User: The target is the bifunctional adenosylcobalamin biosynthesis protein CobU from Bacillaceae.

Target sequence: MTWVNSYDELLASPVNTMNGTVIIYGIEAVIQSFMNDDDPRKSFYKWLDQWLNWEKETAQSKLVLIGVDVGKGVVPIEKEKRNYRDLVGWCYQDVVKEATRVDIIWYGLNQQLK

Starting antibody Fv, numbered sequentially along each chain: VH: EVQLVESGGGLVQPGKSLKLSCEASGFTDNNYDSHWVRQAPGRGLESVAYINYSGDTQKYADAVKGRFTVSRDNAKNLLFLQMNILKSEDTAMYYCARKERFIIYWGQGTMVTVSS VL: DIQMTQSPSSLPASLGDRVTINCQASQDIGYLVNWYQQKPGKAPKLLIYYADDRKDGVPSRFSGSGSGRDSSFTISSLESEDIGSYYCQQAKSGFFTFGPGTKLEIK

Computed backbone of the complex, before any changes:
């Protein structure tokens, strides 16, 4: 099992020798790293696509993505903060479309949405 | 530098078999899915077969299921299409294709003609 | 299988025209649509991948857009060498499927 904290290290793509369960924590930080791209949502989708292909092609692999709800805990300063919140929302929708299972954690309780 | 070269096409009678090969060179990563795509004269592009890198998963067009078999030899960078019980409607240019990250590379094709 | 439709099937146009070809997938494919140009007797040539990424060496007059089920391909100013057939292709599944093609002709 491999645990990646995106606030500490941004993995651009799967490493060829990775197998088993890979947990990527802080996908909102991955999204933030694309904020200066011409099309940040598409940049994130490309990042996601590489990991989805790794999970499909690597035997006994499992990808787990963990992100926080930035719409509640972030103090907005100006337009850039609002743009980031919107982008995270759109990117989360893209993750949900591709995921086989989605859970939301609320007050320590798990609610399976997919 | 990246190159895909198909071979094994030719004129063959209905009901007979033919095996196509595709040799890949110049690729930097060998973990790619591979495809056979055909085009009948004057017609559009039609996927025939798909095989993932490990060979664990294959998919086929309905028109060729049970007659065609895709396989690969990763040590030799070869992709194969075994075509059995050939029919006149299998007459087409056969391309191999390979996806490297986001780019799909194509060979120049090998012609298969099924005629009496 | 993911079915791809494409319109129009035939497109007569004049040099300098802006031309647009539309493609629709039977299900959501995200950005995973490619566009090809094919000349008679030649292999398909990839022009656009990932909905709107232009392959290196492809002229800037070629562009793509779209996501989900709907995508489009545009030539901003038609040139004589642009004559040929154009295909959209989904790359969401391992088993590719193609649109039926659009034959672009100078009228």
């Amino acid at each position: 099992m491999t645990w990646v904290n995106s606030y500490d290290e941004l993995l651009a793509s799967p490493v060829n020798t990775m197998n088993g369960t890979v947990i990527i924590y802080g996908i909102e930080a991955v999204i933030q790293s694309f904020m200066n791209d011409d099309d940040p949502r598409k940049s994130f989708y490309k990042w996601l696509d590489q990991w989805l292909n790794w999970e499909k092609e690597t035997a006994q692999s499992k990808l787990v993505l963990i992100g926080v709800d930035v719409g509640k805990g972030v103090v907005p300063i100006e337009k850039e903060k609002r743009n980031y919140r919107d982008l995270v929302g759109w990117c989360y929708q893209d993750v949900v479309k591709e995921a086989t299972r989605v859970d939301i954690i609320w007050y320590g309780l798990n609610q399976q949405l997919k | 530098e990246v190159q895909l070269v198909e071979s094994g096409g030719g004129l063959v009678q209905p009901g007979k078999s033919l095996k196509l090969s595709c040799e890949a060179s110049g690729f930097t990563d060998n973990n790619y899915d591979s495809h056979w795509v055909r085009q009948a004269p004057g017609r559009g592009l039609e996927s025939v077969a798909y095989i993932n890198y490990s060979g664990d998963t294959q998919k086929y067009a309905d028109a060729v299921k049970g007659r065609f078999t895709v396989s690969r030899d990763n040590a030799k960078n070869l992709l194969f299409l075994q075509m059995n019980i050939l029919k006149s409607e299998d007459t087409a240019m056969y391309y191999c294709a390979r996806k490297e990250r986001f780019i799909i590379y194509w060979g120049q094709g090998t012609m298969v003609t099924v005629s009496s | 299988d993911i079915q791809m439709t494409q319109s129009p099937s035939s497109l007569p146009a004049s040099l300098g025209d802006r031309v647009t070809i539309n493609c629709q997938a039977s299900q959501d494919i995200g950005y995973l649509v490619n566009w090809y140009q094919q000349k008679p007797g030649k292999a398909p040539k990839l022009l656009i991948y990932y909905a709107d990424d232009r392959k290196d060496g492809v002229p800037s007059r070629f562009s793509g857009s779209g996501s989900g089920r709907d995508s489009s391909f545009t030539i901003s100013s038609l040139e004589s060498e642009d004559i040929g057939s154009y295909y959209c292709q989904q790359a969401k599944s391992g088993f590719f499927t193609f649109g039926p093609g659009t034959k672009l002709e100078i009228k």

All structures and outcomes here come from a prediction model, so real binding may differ.

For the first round, what does light-chain I29A/Y31S do?

Expert: It is predicted to be very harmful. In CDR-L1, Y31 rests against the target's K42 and Y45, while I29 only grazes Y45. The variant has no reliable pose. Losing the aromatic ring may be the larger cost, but the changes are not tested separately.

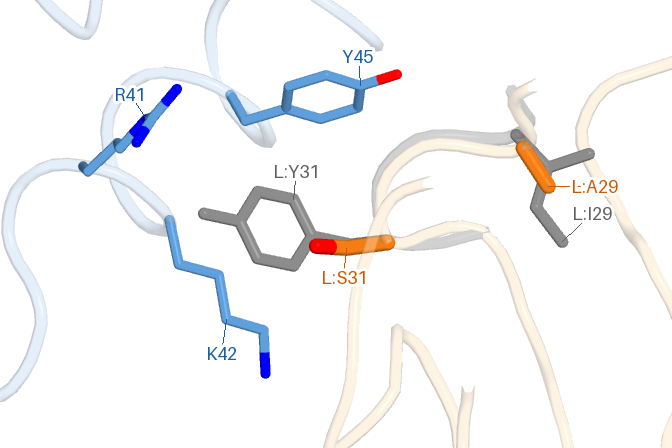
Light-chain I29A/Y31S overlaid on the earlier pose near target R41, K42 and Y45, with old side chains gray, new ones orange and target residues blue. Dashes in these pictures mark polar contacts in a single prediction; the text counts only contacts that most of the models share.

User: What about light-chain D53L?

Expert: This is a far poorer predicted binder. D53, in CDR-L2, forms salt bridges with the target's K42 and K46. Leucine is similar in size but uncharged, and the model cannot place the variant confidently, which suggests that these lysines need an acidic partner.

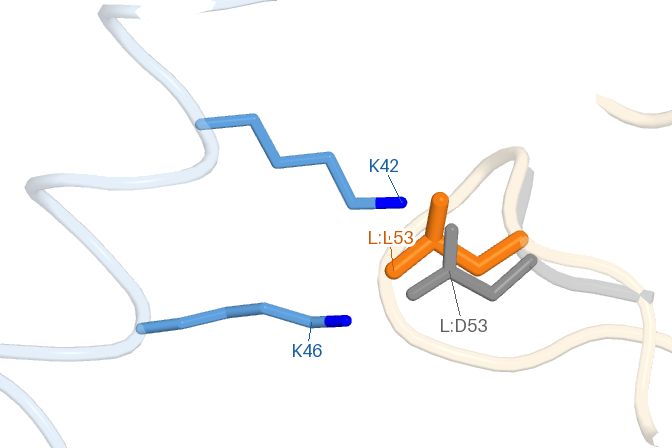
Light-chain D53L overlaid on the earlier pose, with target K42 and K46.

User: And heavy-chain Y53S with light-chain K92Y?

Expert: The pair is predicted to diminish binding sharply. Heavy-chain Y53, in CDR-H2, only brushes the target's E57, whereas light-chain K92, in CDR-L3, makes a salt bridge with the target's E98. No dependable pose emerges. Tyrosine cannot supply that positive charge, a plausible but unproven cause.

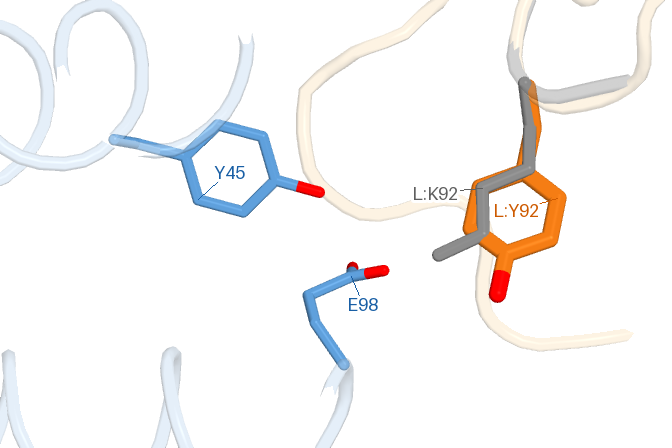
Light-chain K92Y overlaid on the earlier pose, with target Y45 and E98.

User: How does heavy-chain N31R/D33Q/F102I fare?

Expert: It is predicted to be beneficial and becomes the reference. In CDR-H1, N31 has no stable contact, but the longer arginine hydrogen-bonds to the target's N19 and T58 and to the backbone of N16 and M18. D33 sits close to the like-charged target E57, while neutral glutamine hydrogen-bonds to it. CDR-H2 also gains contacts with the target's K56 and E57.

In CDR-H3, isoleucine gives up the phenylalanine's contact with the target's K46 and Q50. The added hydrogen bonds and relieved repulsion probably outweigh that loss, though no single change can be credited.

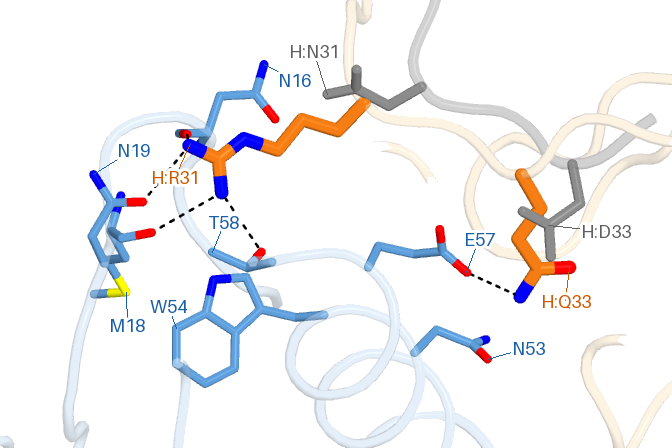
Heavy-chain N31R/D33Q, with target N16, M18, N19, E57 and T58.

User: What happens with heavy-chain R31L/Y53I plus light-chain D53Y?

Expert: By the model, this variant is much less likely to bind than the reference, and its pose is uncertain. Leucine cannot make the side-chain hydrogen bonds of heavy-chain R31, isoleucine replaces a ring now lying against the target's E57, and tyrosine removes the charge facing the target's K42 and K46. Any of these could contribute.

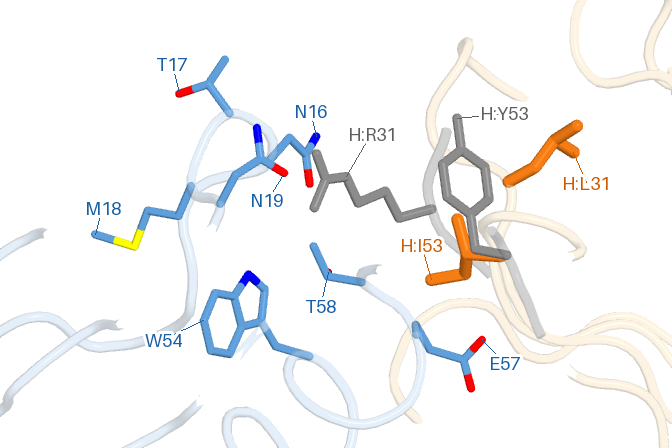
Heavy-chain R31L/Y53I overlaid on the earlier pose, with target N16, M18, N19, E57 and T58.

User: What about light-chain Y31V/L32G/D53E?

Expert: These changes are predicted to be strongly deleterious, leaving no trustworthy pose. Y31 covers the target's K42 and Y45, and L32 meets its Y45 and D49, so valine and glycine probably leave that helix poorly covered. Glutamate keeps the charge of D53 with a longer reach, but its own effect is unknown.

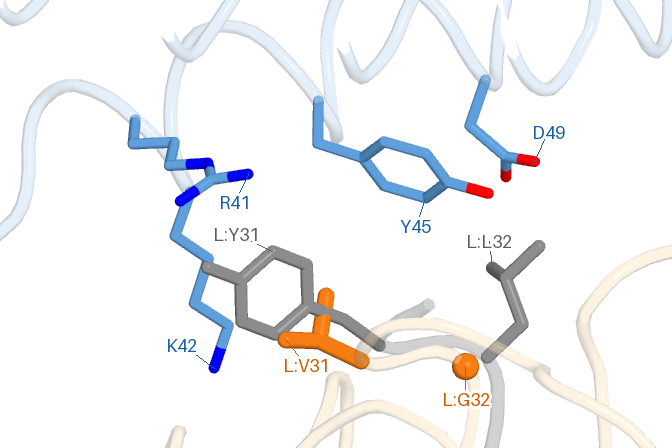
Light-chain Y31V/L32G, with target R41, K42, Y45 and D49.

User: And light-chain G30F?

Expert: This one is predicted to boost binding, and it becomes the reference. The glycine in CDR-L1 hardly reaches the target's Y45. Phenylalanine nestles against Y45, D94, K97 and E98, apparently filling unused space between target helices. Even charged residues have hydrocarbon portions that a ring can rest on.

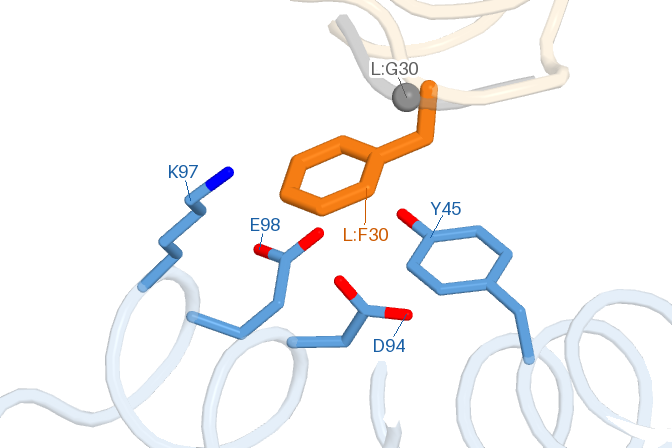
Light-chain G30F, with target Y45, D94, K97 and E98.

User: What comes of heavy-chain I102F with light-chain Y31W?

Expert: The result is a better predicted binder and the new reference. Heavy-chain I102 has no lasting contact, and restoring phenylalanine recovers the fit against the target's K46 and Q50. Light-chain W31 keeps the tyrosine's contacts with the target's K42 and Y45 and extends to R41.

Nearby, heavy-chain Y50 gains a hydrogen bond to the target's E57, while light-chain Y50 shifts from the target's D49 toward K42. Broad rings plausibly suit these long target side chains, though the share of each change is unclear.

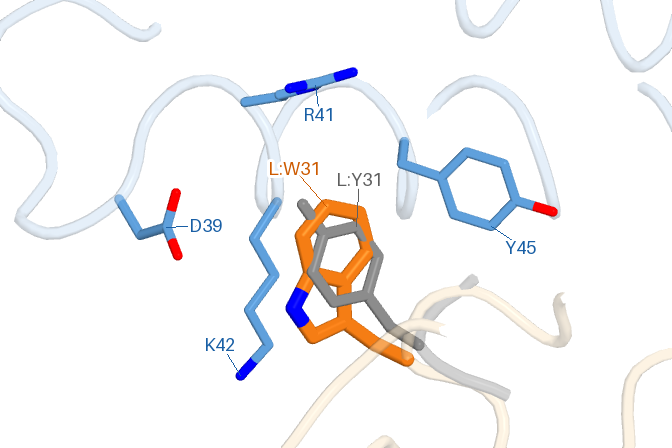
Light-chain Y31W, with target D39, R41, K42 and Y45.

User: How about heavy-chain Y53N with light-chain Y50L?

Expert: Together they are predicted to be very harmful. Heavy-chain N53 keeps the tyrosine's backbone hydrogen bond and close contact with the target's E57, although neighboring contacts loosen. Light-chain Y50, in CDR-L2, lies across the target's K42, Y45 and K46 and hydrogen-bonds to the backbone of both lysines. Leucine keeps a hydrogen bond to K42 through its own backbone but fits snugly against only K46, so the lost coverage is the likelier cause.

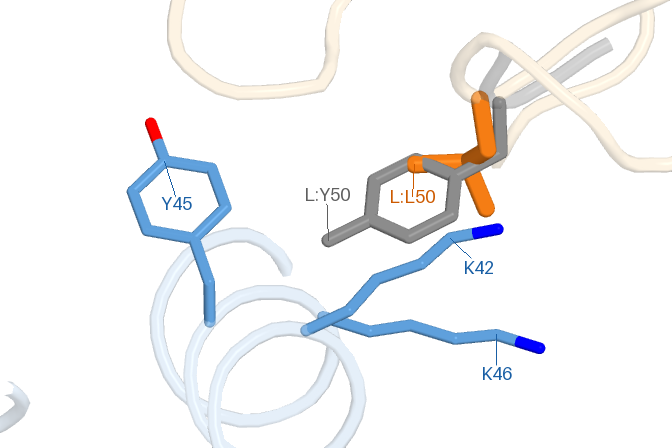
Light-chain Y50L, with target K42, Y45 and K46.

User: And light-chain Y50K alone?

Expert: It is far less likely to bind, by the model, which settles on no clear pose. Lysine removes the ring and puts a positive charge beside the target's K42 and K46. Since uncharged leucine also accompanies a large drop, the tyrosine itself probably matters, beyond any repulsion.

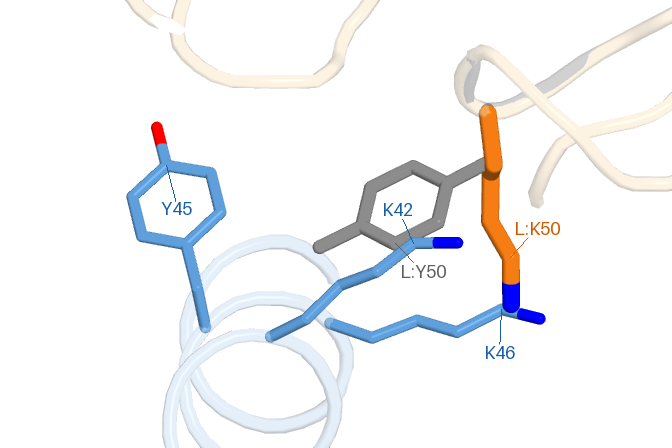
Light-chain Y50K overlaid on the earlier pose, with target K42, Y45 and K46.

User: What does heavy-chain S54Y do?

Expert: It is predicted to diminish binding. S54, in CDR-H2, hydrogen-bonds to the backbone of the target's E57 and A59, including a backbone-to-backbone link with E57. Tyrosine leans against E57, T58 and A59 but loses those bonds, and heavy-chain N52 loses its hold on the target's K56 and E57. A small polar residue seems to let this loop sit closer.

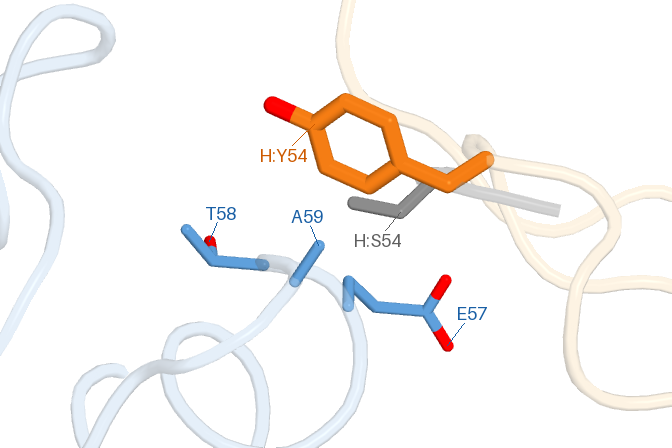
Heavy-chain S54Y, with target E57, T58 and A59.

User: What about heavy-chain Y32F/Y53S with light-chain D28F?

Expert: This combination is a poorer predicted binder. Heavy-chain Y32 only skims the target's E57, and phenylalanine has no stable contact. Heavy-chain S53 adds hydrogen bonds to E57, but neighboring S54 loses some to the target backbone. In CDR-L1, D28F trades a salt bridge with the target's K97 for a glancing touch. Those lost polar contacts may explain the decline.

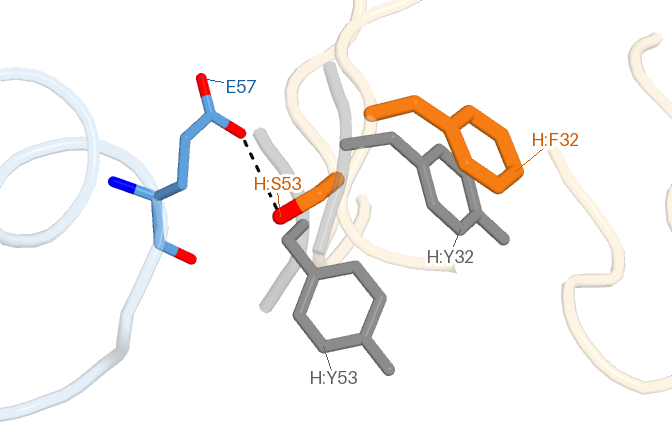
Heavy-chain Y32F/Y53S, with target E57.

User: And heavy-chain R31S/N52D?

Expert: The pair is predicted to be deleterious. Serine only grazes the target's N16, losing the arginine's hydrogen bonds to N16, M18, N19 and T58. N52 hydrogen-bonds to the backbone of the target's K56, whereas aspartate loses that bond and brings a negative charge near E57. Heavy-chain Y53 and S54 also lose contacts with E57. Shorter reach and repulsion may both contribute.

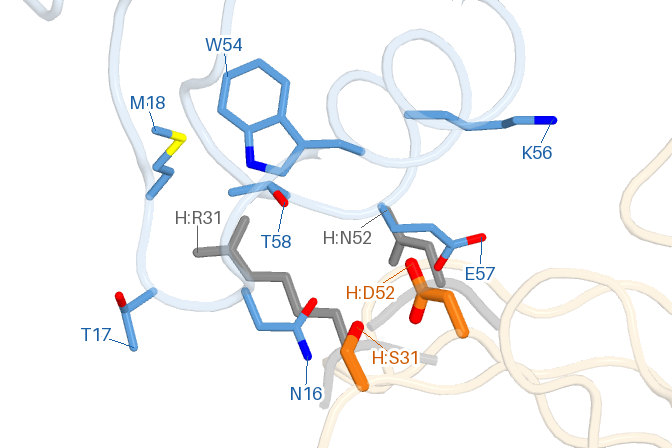
Heavy-chain R31S/N52D, with target N16, M18, K56, E57 and T58.

User: How does heavy-chain Y32K with light-chain F30Y/D53F fare?

Expert: It is predicted to diminish binding greatly, and no reliable pose is found. Heavy-chain Y32 has little contact to lose. Light-chain F30Y adds a hydroxyl to the ring lodged among the target's Y45, D94, K97 and E98, while D53F removes the salt bridge to the target's K46. That last change is a natural suspect, given the result for D53L alone.

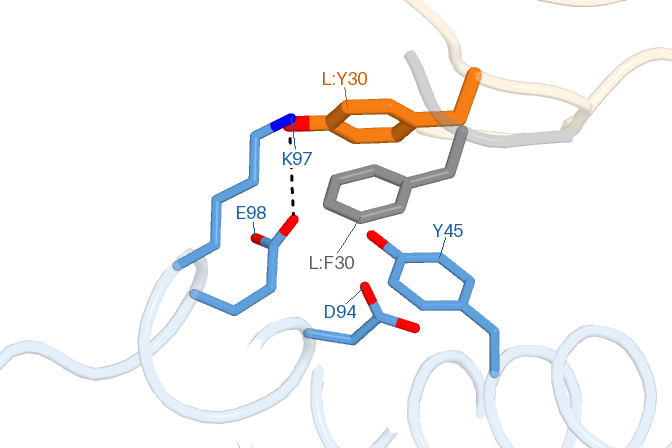
Light-chain F30Y, with target Y45, D94, K97 and E98.

User: What about heavy-chain Y53S/D56S with light-chain W31K?

Expert: This is a much poorer predicted binder, with an unresolved pose. In the reference, heavy-chain Y53 and D56 touch the target's E57 and A59, respectively. Light-chain W31K swaps a broad ring for a positive charge beside the target's R41 and K42. Y53S retains a pose in another combination, so W31K seems the likelier cause, though it is not isolated.

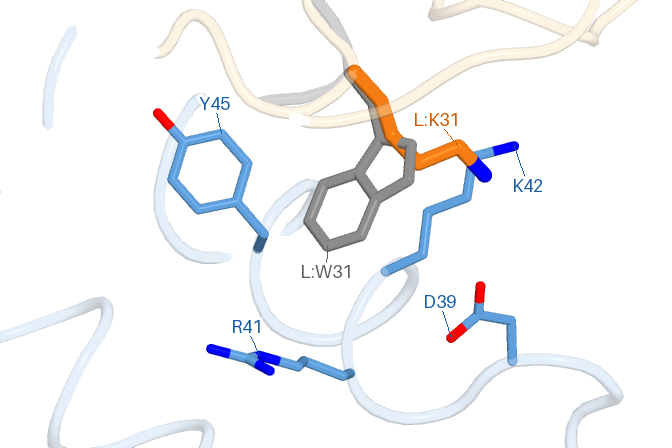
Light-chain W31K overlaid on the earlier pose, with target D39, R41, K42 and Y45.

User: Which design is best overall, and what does this target want?

Expert: The best carries heavy-chain N31R/D33Q and light-chain G30F/Y31W, with heavy-chain F102 restored. It is a far better predicted binder than the start, and its modelled interface is confident.

Final sequence: VH: EVQLVESGGGLVQPGKSLKLSCEASGFTDNRYQSHWVRQAPGRGLESVAYINYSGDTQKYADAVKGRFTVSRDNAKNLLFLQMNILKSEDTAMYYCARKERFIIYWGQGTMVTVSS VL: DIQMTQSPSSLPASLGDRVTINCQASQDIFWLVNWYQQKPGKAPKLLIYYADDRKDGVPSRFSGSGSGRDSSFTISSLESEDIGSYYCQQAKSGFFTFGPGTKLEIK

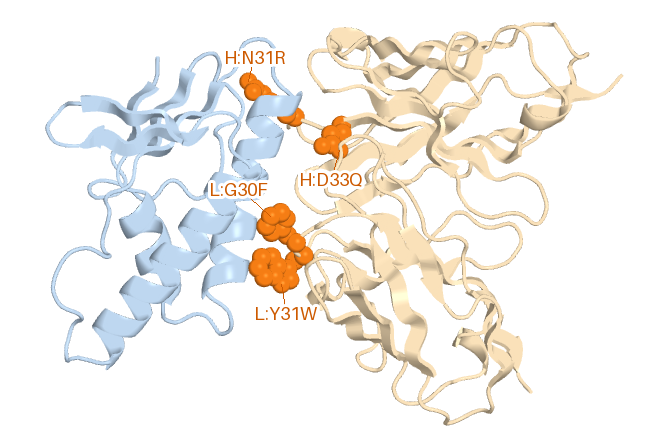
The final complex, with the target pale blue, the binder pale orange and side chains that differ from the start as orange spheres.

The predictions favor aromatic coverage of the target helix spanning R41 to Q50, supplied by light-chain F30, W31 and Y50 and heavy-chain F102, with light-chain L32 alongside. They also favor complementary charges: light-chain D52 and D53 facing the target's K42 and K46, D28 facing its K97, and K92 facing its E98.

Around the target's E57, the preference is for neutral hydrogen-bonding residues, namely heavy-chain Q33, Y50, N52 and a small S54. Heavy-chain R31 provides the long polar side chain that reaches the target's N16 to N19 loop.

The predictions disfavor removing the light-chain rings or the charge of light-chain D53, placing lysine beside the target's basic patch, putting acids near its E57, and adding bulk at heavy-chain position 54. The evidence is clearest for light-chain positions 30, 50 and 53 and heavy-chain position 54, each of which is changed alone.